Student: The target is an ArsR family transcriptional regulator from unclassified Candidatus Bathyarchaeota, possibly a single domain of it: MRTPLHTAIVELLAKNPSGLTDVEIYEKLKEQYEELSFNQLMKILLKLEINGIVRVTRYQKDTLKVELLTE

The starting design is an antibody Fv: VH: EVQLVQSGAEVKKPGESLKISCKGSGYTYPLYVIGWVRQMPGKGLEWMGDILPIKSSTYYSEKFKVQVTISADKSISTAYLQWSSLKASDTAMYYCARIGGGPGNRGWYWGQGTLVTVSS VL: DIVMTQTPLSLSVTPGQPASISCRSSQSLVEDDGFTYLHWYLQKPGQSPQLLIYEVSNRYEGVPDRFSGSGSGTDFTLKISRVEAEDVGVYYCMQDFRDPNTFGQGTKVEIK

Predicted structure:
Amino acid sequence: MRTPLHTAIVELLAKNPSGLTDVEIYEKLKEQYEELSFNQLMKILLKLEINGIVRVTRYQKDTLKVELLTE
Amino acid sequence: EVQLVQSGAEVKKPGESLKISCKGSGYTYPLYVIGWVRQMPGKGLEWMGDILPIKSSTYYSEKFKVQVTISADKSISTAYLQWSSLKASDTAMYYCARIGGGPGNRGWYWGQGTLVTVSS
Amino acid sequence: DIVMTQTPLSLSVTPGQPASISCRSSQSLVEDDGFTYLHWYLQKPGQSPQLLIYEVSNRYEGVPDRFSGSGSGTDFTLKISRVEAEDVGVYYCMQDFRDPNTFGQGTKVEIK
């Protein structure tokens, strides 16, 4: 049984408390979720940001930095 | 399919205000940077500034920082470029562009352009 | 601001002959992630700019293989192995490494 993708993102970010870029998250998850598209990841990240689970900020011109929000 | 559709051509007089638009579709709009590029008649491309809609986070080229306002309404997936008082020197073609994307999906998508003509 | 300098600014080419355009940046465009933030655009007469090459050497979808990009650090080159009539327009290099994004001055390619 495969971990739900949003849970896998949260677990990955928990292991990297300083955050990861959207590209880094994509590349790491692609290893286990070969069918994952970058657009699908962006949809999930938006949902997580809206619900206050992650913080999304501008890292560079075209990349995002994603950090897990703790208490 | 990613598309950027800009508002139509404008003919204005000096001193008038103007707000032109760029509507995006086919992607997760709030998480992608939208940039604005000016091309004066017979000249090259100049990056004016951009916005990340989810945070309303803007960056401006120093040249344009006081001259225009960049904004977005993520509820309708639309970015705006706005002048409070147009000058004849604002006559140009204005493009919006979606900047960025992940590996394998890296493409810069341009709108069709909006021609702004400012003359007496 | 990162200054992007293109040479030549104008190029008149006999059909079927090669063309080469140089772009130099005032500072390195390489980030610690290993990516180089240098891209090439073509603006054909009366059209919006279109992406040709991203990240130095990667051909965008549908771009013919007669287009190639190379370079590193601050020195970059776009080559067209055989210029065709449809290749006419203005070519721009562009960096998106640092704010603000900046373009080269453009290189106008014409057929003679």

Numbering sequentially along each chain, how does it sit?

Tutor: Heavy-chain Leu31 lies against target Met42, Leu45, Leu46 and Leu64, while heavy-chain Leu52 meets target Arg58 and Leu64. Around them, heavy-chain Asp50 forms salt bridges with target Arg58 and Lys61, heavy-chain Lys55 with target Glu49, and light-chain Asp99 with target Lys61. All structures and binding effects here are model predictions, untested by experiment.

Student: What does heavy-chain Val33→Trp do?

Tutor: This mutant is expected to be a much weaker binder. Valine in CDR-H1 rests against target Arg58, whereas the mutant cannot be placed reliably, perhaps because tryptophan is too bulky. The start remains the template, our best design so far.

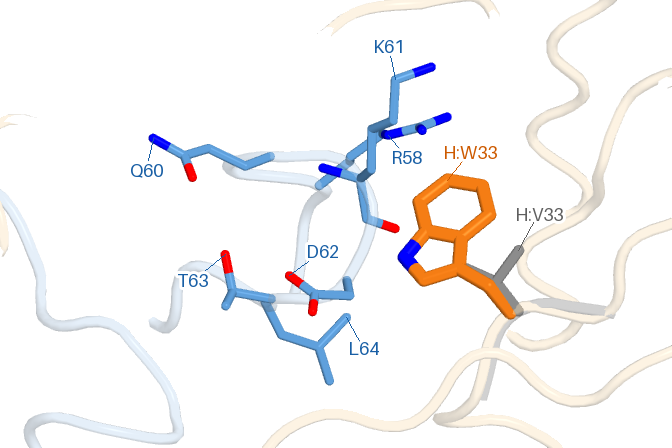
Heavy-chain Val33→Trp near target Arg58 and Asp62, with the old side chain gray, the new orange and target residues blue. Each close-up shows one of several predicted models, with close polar atoms joined by dashes; some don't hold up in repeat predictions, and the text doesn't count them.

Student: And heavy-chain Gly102→Lys?

Tutor: The modelled interface improves greatly, and this becomes the template. Glycine in CDR-H3 only grazes target Phe38. Lysine lies along target Phe38 and Asp62, forms a salt bridge with target Asp22 and hydrogen-bonds to the Asp62 backbone. A long, positively tipped chain seems to suit an aromatic ring beside acids.

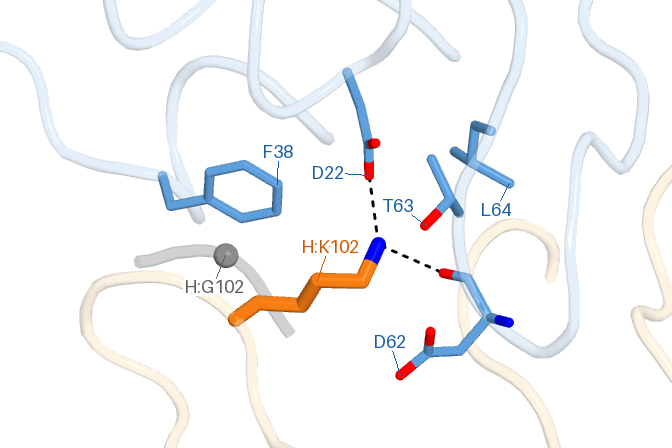
Heavy-chain Gly102→Lys with target Asp22, Phe38 and Asp62.

Student: What about heavy-chain Lys102→Asn?

Tutor: The modelled interface deteriorates sharply. Asparagine still touches target Phe38, but the bonds to target Asp22 and Asp62 disappear. Polarity alone apparently cannot replace lysine's reach and charge.

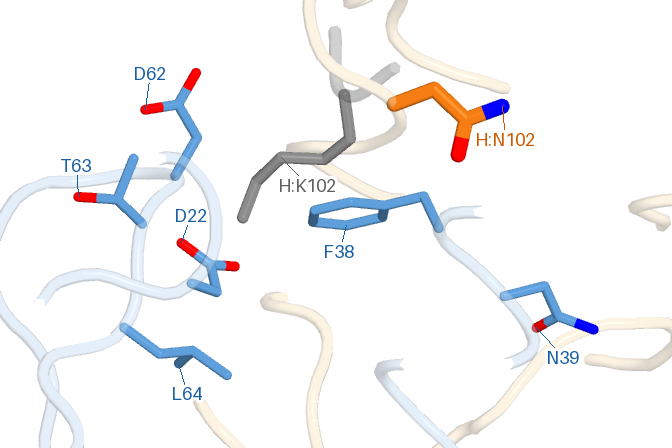
Heavy-chain Lys102→Asn with target Asp22, Phe38 and Asp62.

Student: Suppose heavy-chain Ser57→Trp and Lys102→Ile come together?

Tutor: Expect a far weaker binder. The mutant has no dependable pose. It replaces both the salt-bridging lysine and a CDR-H2 serine that touches target Arg58 and makes a backbone hydrogen bond with it, so either change could be responsible.

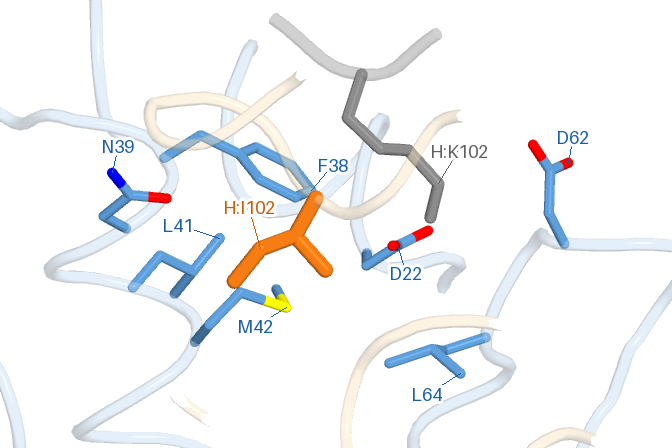
Heavy-chain Lys102→Ile, laid onto the template's pose, near target Asp22, Phe38 and Asp62.

Student: How do light-chain Asp99→Asn and Asn101→Thr fare?

Tutor: This mutant is expected to be a stronger binder, and both changes join the template. In CDR-L3, position 99 trades its salt bridge with target Lys61 for a hydrogen bond, while position 101 goes from a marginal contact to another hydrogen bond. Two neutral partners may suit that lysine, though neither change is isolated.

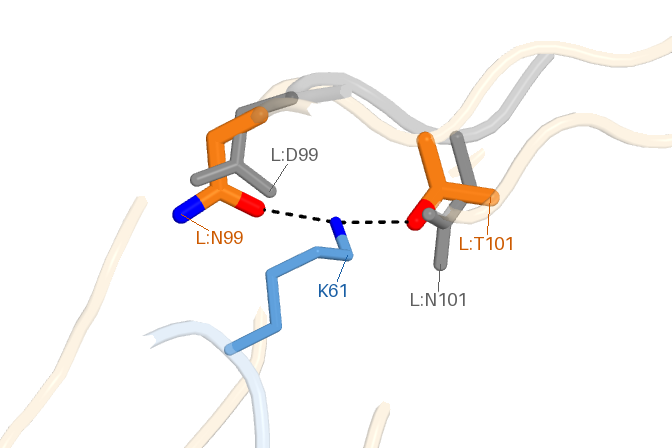
Light-chain Asp99→Asn and Asn101→Thr around target Lys61.

Student: What follows from heavy-chain Leu52→Glu with Gly101→Lys?

Tutor: A large deterioration of the modelled interface. Unlike the glycine, which has no steady contact, the new lysine reaches target Asp22, Phe38 and Asp62, but heavy-chain Lys102 loses its own bridge to Asp22. Glutamate keeps leucine's neighbours, bringing charge against target Leu64. Competing lysines or a poorly accommodated acid could each explain it.

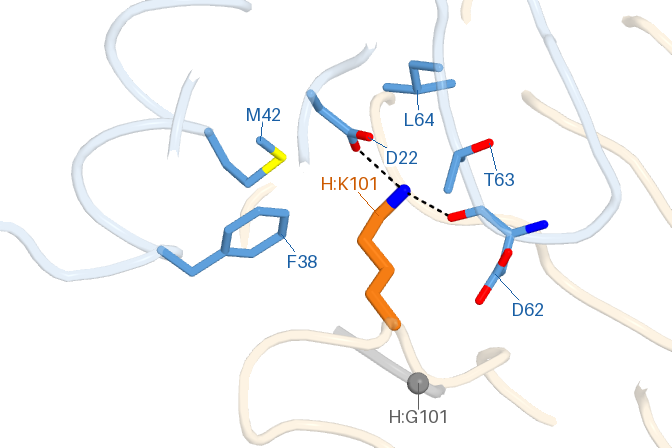
Heavy-chain Gly101→Lys near target Asp22, Phe38 and Asp62.

Student: And heavy-chain Ser57→Gly with Thr58→Ser?

Tutor: That is expected to be a weaker binder. Position 57 loses its packing and backbone hydrogen bond with target Arg58, and position 58 loses its faint contact there. Smaller residues may leave this stretch of CDR-H2 too flexible.

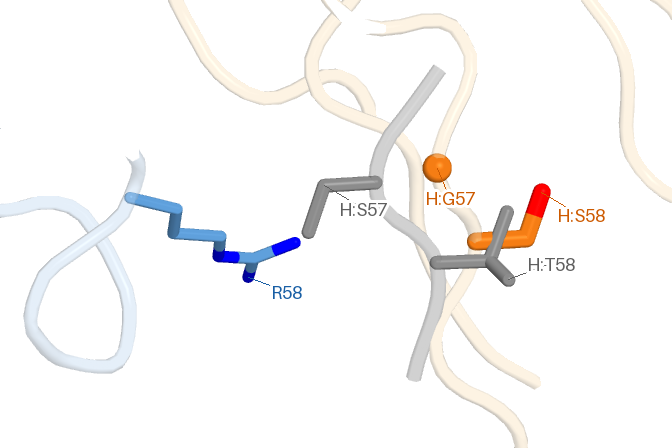
Heavy-chain Ser57→Gly and Thr58→Ser beside target Arg58.

Student: What happens with heavy-chain Tyr32→Met and Gly100→Phe?

Tutor: Predicted binding is much weaker. In the template, the tyrosine leans on target Met42 and the glycine just brushes target Asp62. The mutant's placement is uncertain, so lost aromatic packing and crowding in CDR-H3 are only guesses.

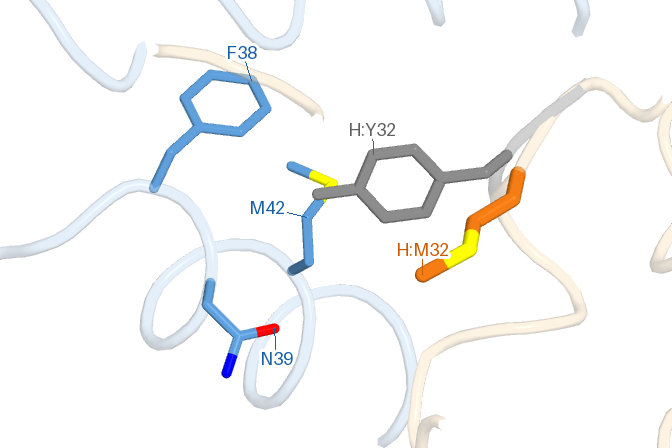
Heavy-chain Tyr32→Met near target Phe38, Asn39 and Met42.

Student: How about heavy-chain Lys55→Phe?

Tutor: The modelled interface deteriorates markedly. Phenylalanine finds target Val56 but gives up the salt bridge to target Glu49, and heavy-chain Ser57 loses its packing against target Arg58. A hydrophobic contact seems a poor exchange for that charge pair.

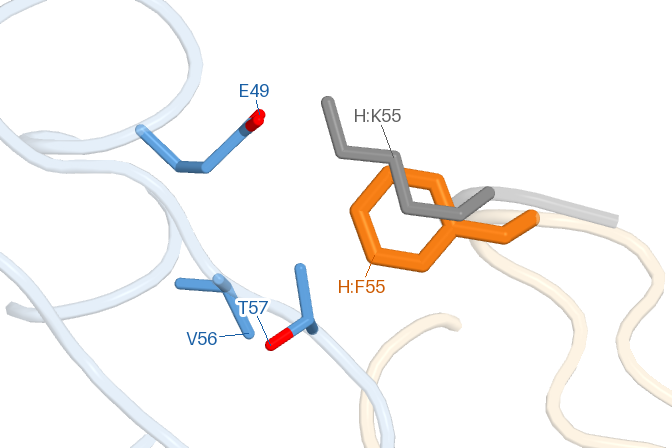
Heavy-chain Lys55→Phe with target Glu49 and Val56.

Student: And heavy-chain Leu52→Arg plus Pro103→Arg?

Tutor: A far weaker binder is expected. The template's leucine contacts target Arg58 and Leu64, and its proline sits against target Tyr26 and Phe38. No trustworthy pose emerges with the arginines, whose size and charge may disturb either site.

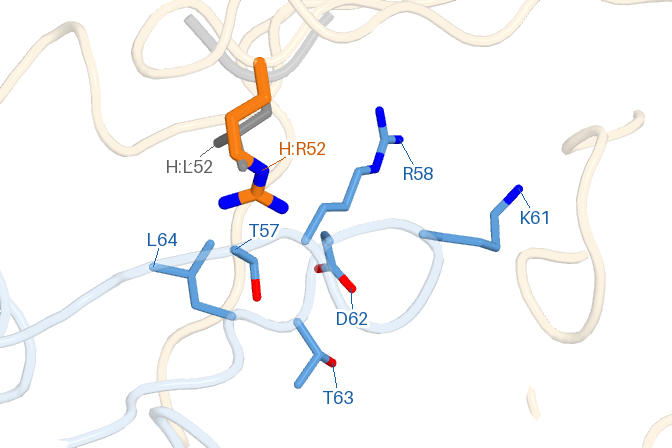
Heavy-chain Leu52→Arg, laid onto the template's pose, near target Arg58 and Leu64.

Student: What does heavy-chain Leu52→Ile do alone?

Tutor: It makes the modelled interface deteriorate greatly. Isoleucine keeps the contacts with target Arg58 and Leu64, although heavy-chain Tyr59 loses its packing against that arginine. This hardly explains so large an effect; side-chain shape may matter.

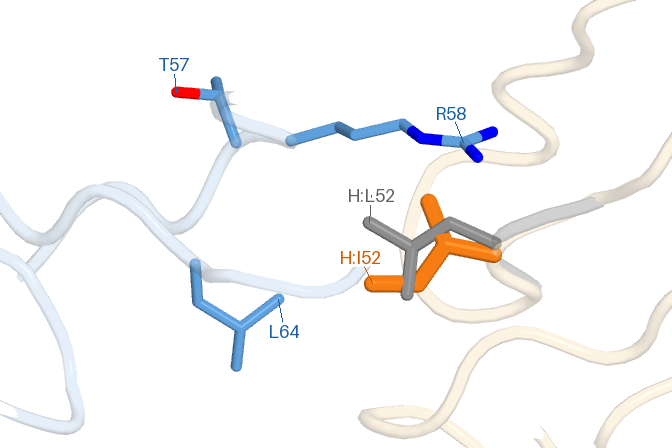
Heavy-chain Leu52→Ile with target Thr57, Arg58 and Leu64.

Student: What about heavy-chain Val33→Ile with Thr58→Val?

Tutor: This is expected to be a weaker binder. Position 33 still meets target Arg58 and Asp62, and position 58 still skims that arginine. Light-chain Asp96 now lies near target Asp62, so repulsion between acids might contribute.

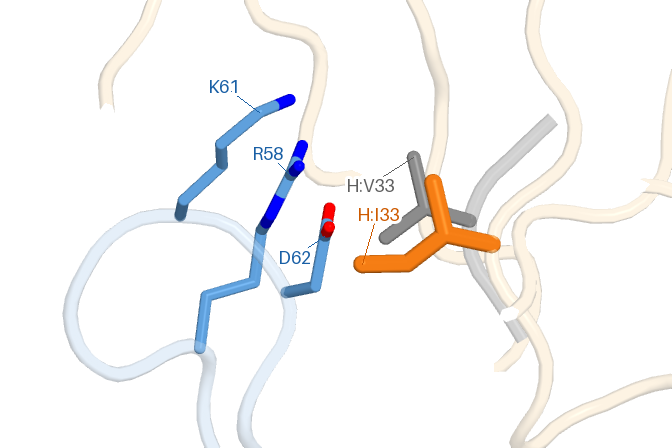
Heavy-chain Val33→Ile near target Arg58, Lys61 and Asp62.

Student: And heavy-chain Leu31→Ile together with Leu52→Ile?

Tutor: The prediction is a much weaker binder. Both leucines normally touch target Leu64, with heavy-chain Leu31 also covering target Met42, Leu45, Leu46 and Val56. The mutant has no reliable pose. Since the change at 52 is costly alone, the share of 31 is unclear.

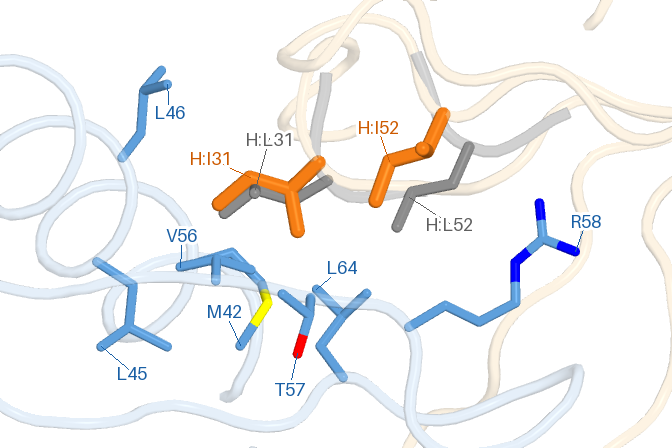
Heavy-chain Leu31→Ile and Leu52→Ile with target Met42, Leu46, Arg58 and Leu64.

Student: What if heavy-chain Leu31→Ile accompanies light-chain Asp96→Glu?

Tutor: The modelled interface deteriorates severely. Isoleucine retains leucine's partners, while glutamate makes fuller contact with target Lys61 but approaches the like-charged target Asp62. Heavy-chain Ser57 also lets go of target Arg58. Altered branching, repulsion or both may be at work.

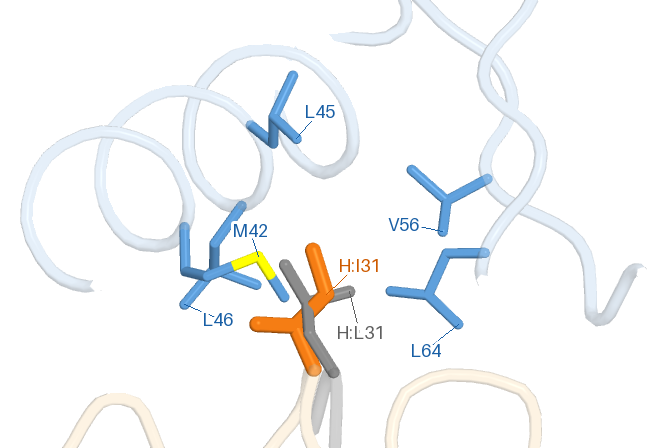
Heavy-chain Leu31→Ile among target Met42, Leu45, Leu46, Val56 and Leu64.

Student: How do light-chain Phe35→Lys and Asn99→Tyr fare?

Tutor: The modelled interface improves, and both enter the template. Where asparagine hydrogen-bonds to target Lys61, tyrosine lies against that lysine and bonds to its backbone and to target Arg58. Light-chain Thr101 loses its bond to the lysine. Position 35 has no steady target contact either way, but an indirect contribution remains possible.

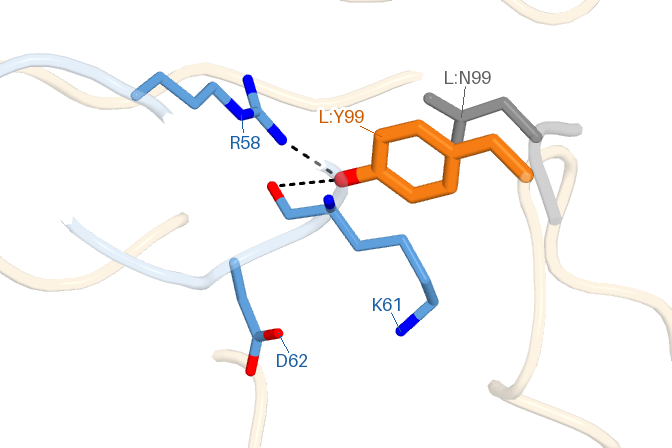
Light-chain Asn99→Tyr with target Arg58, Lys61 and Asp62.

Student: And light-chain Tyr99→Leu?

Tutor: Predicted binding is essentially unchanged, so the template keeps tyrosine. Leucine loses both hydrogen bonds but still rests against target Lys61, suggesting that those bonds add little overall.

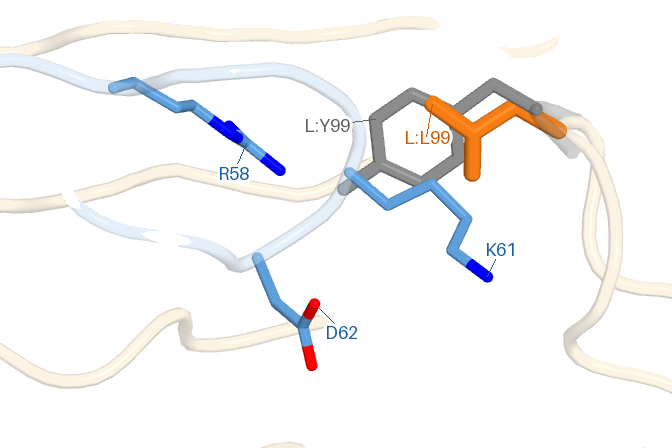
Light-chain Tyr99→Leu with target Arg58, Lys61 and Asp62.

Student: What about heavy-chain Lys102→Gly with light-chain Arg98→Lys?

Tutor: That mutant is expected to be a far weaker binder. Glycine forfeits the bonds to target Asp22 and Asp62 and only brushes target Val23 and Phe38. The light-chain change removes a slight contact with target Lys61. Given the earlier single changes at heavy-chain 102, losing that lysine is the likelier cause.

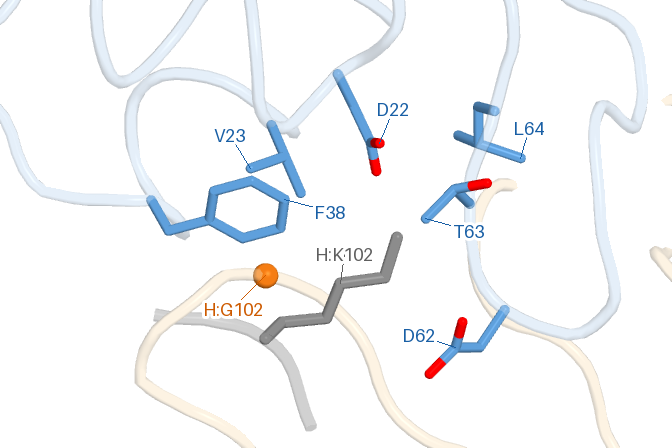
Heavy-chain Lys102→Gly near target Asp22, Val23, Phe38 and Asp62.

Student: Which design ranks highest overall?

Tutor: The template carrying heavy-chain Gly102→Lys and light-chain Phe35→Lys, Asp99→Tyr and Asn101→Thr. Its interface is confidently modelled, and it is expected to be a much stronger binder than the start: VH: EVQLVQSGAEVKKPGESLKISCKGSGYTYPLYVIGWVRQMPGKGLEWMGDILPIKSSTYYSEKFKVQVTISADKSISTAYLQWSSLKASDTAMYYCARIGGKPGNRGWYWGQGTLVTVSS VL: DIVMTQTPLSLSVTPGQPASISCRSSQSLVEDDGKTYLHWYLQKPGQSPQLLIYEVSNRYEGVPDRFSGSGSGTDFTLKISRVEAEDVGVYYCMQDFRYPTTFGQGTKVEIK

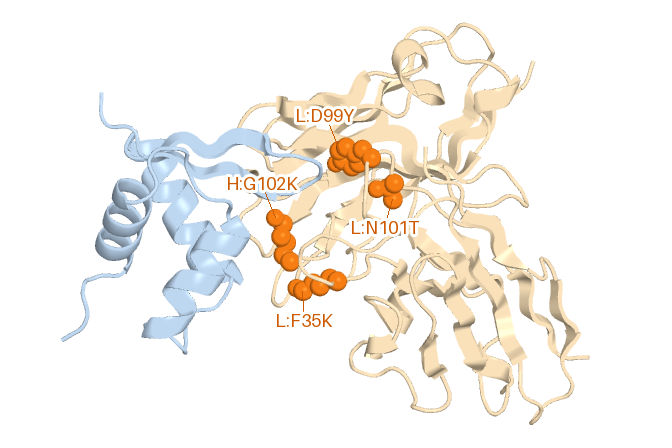
The final complex, with the target pale blue, the binder pale orange and side chains differing from the start as orange spheres.

Student: So what does this target want from a binder?

Tutor: The predictions most clearly favor lysine at heavy-chain 102, reaching along target Phe38 to Asp22 and the Asp62 backbone. They favor heavy-chain Leu31 and Leu52 on the hydrophobic surface around target Leu64, though only 52 is tested alone, and heavy-chain Lys55 opposite target Glu49. Beside target Arg58, compact heavy-chain Val33 and Ser57 are preferred. At light-chain 99, tyrosine and leucine serve about equally against target Lys61.

They disfavor great bulk at heavy-chain 33, isoleucine at heavy-chain 52 and losing the lysine at heavy-chain 55 or 102. With less certainty, because the changes come in pairs, they also argue against charge at heavy-chain 52, a second lysine competing for target Asp22, and an acid close to target Asp62.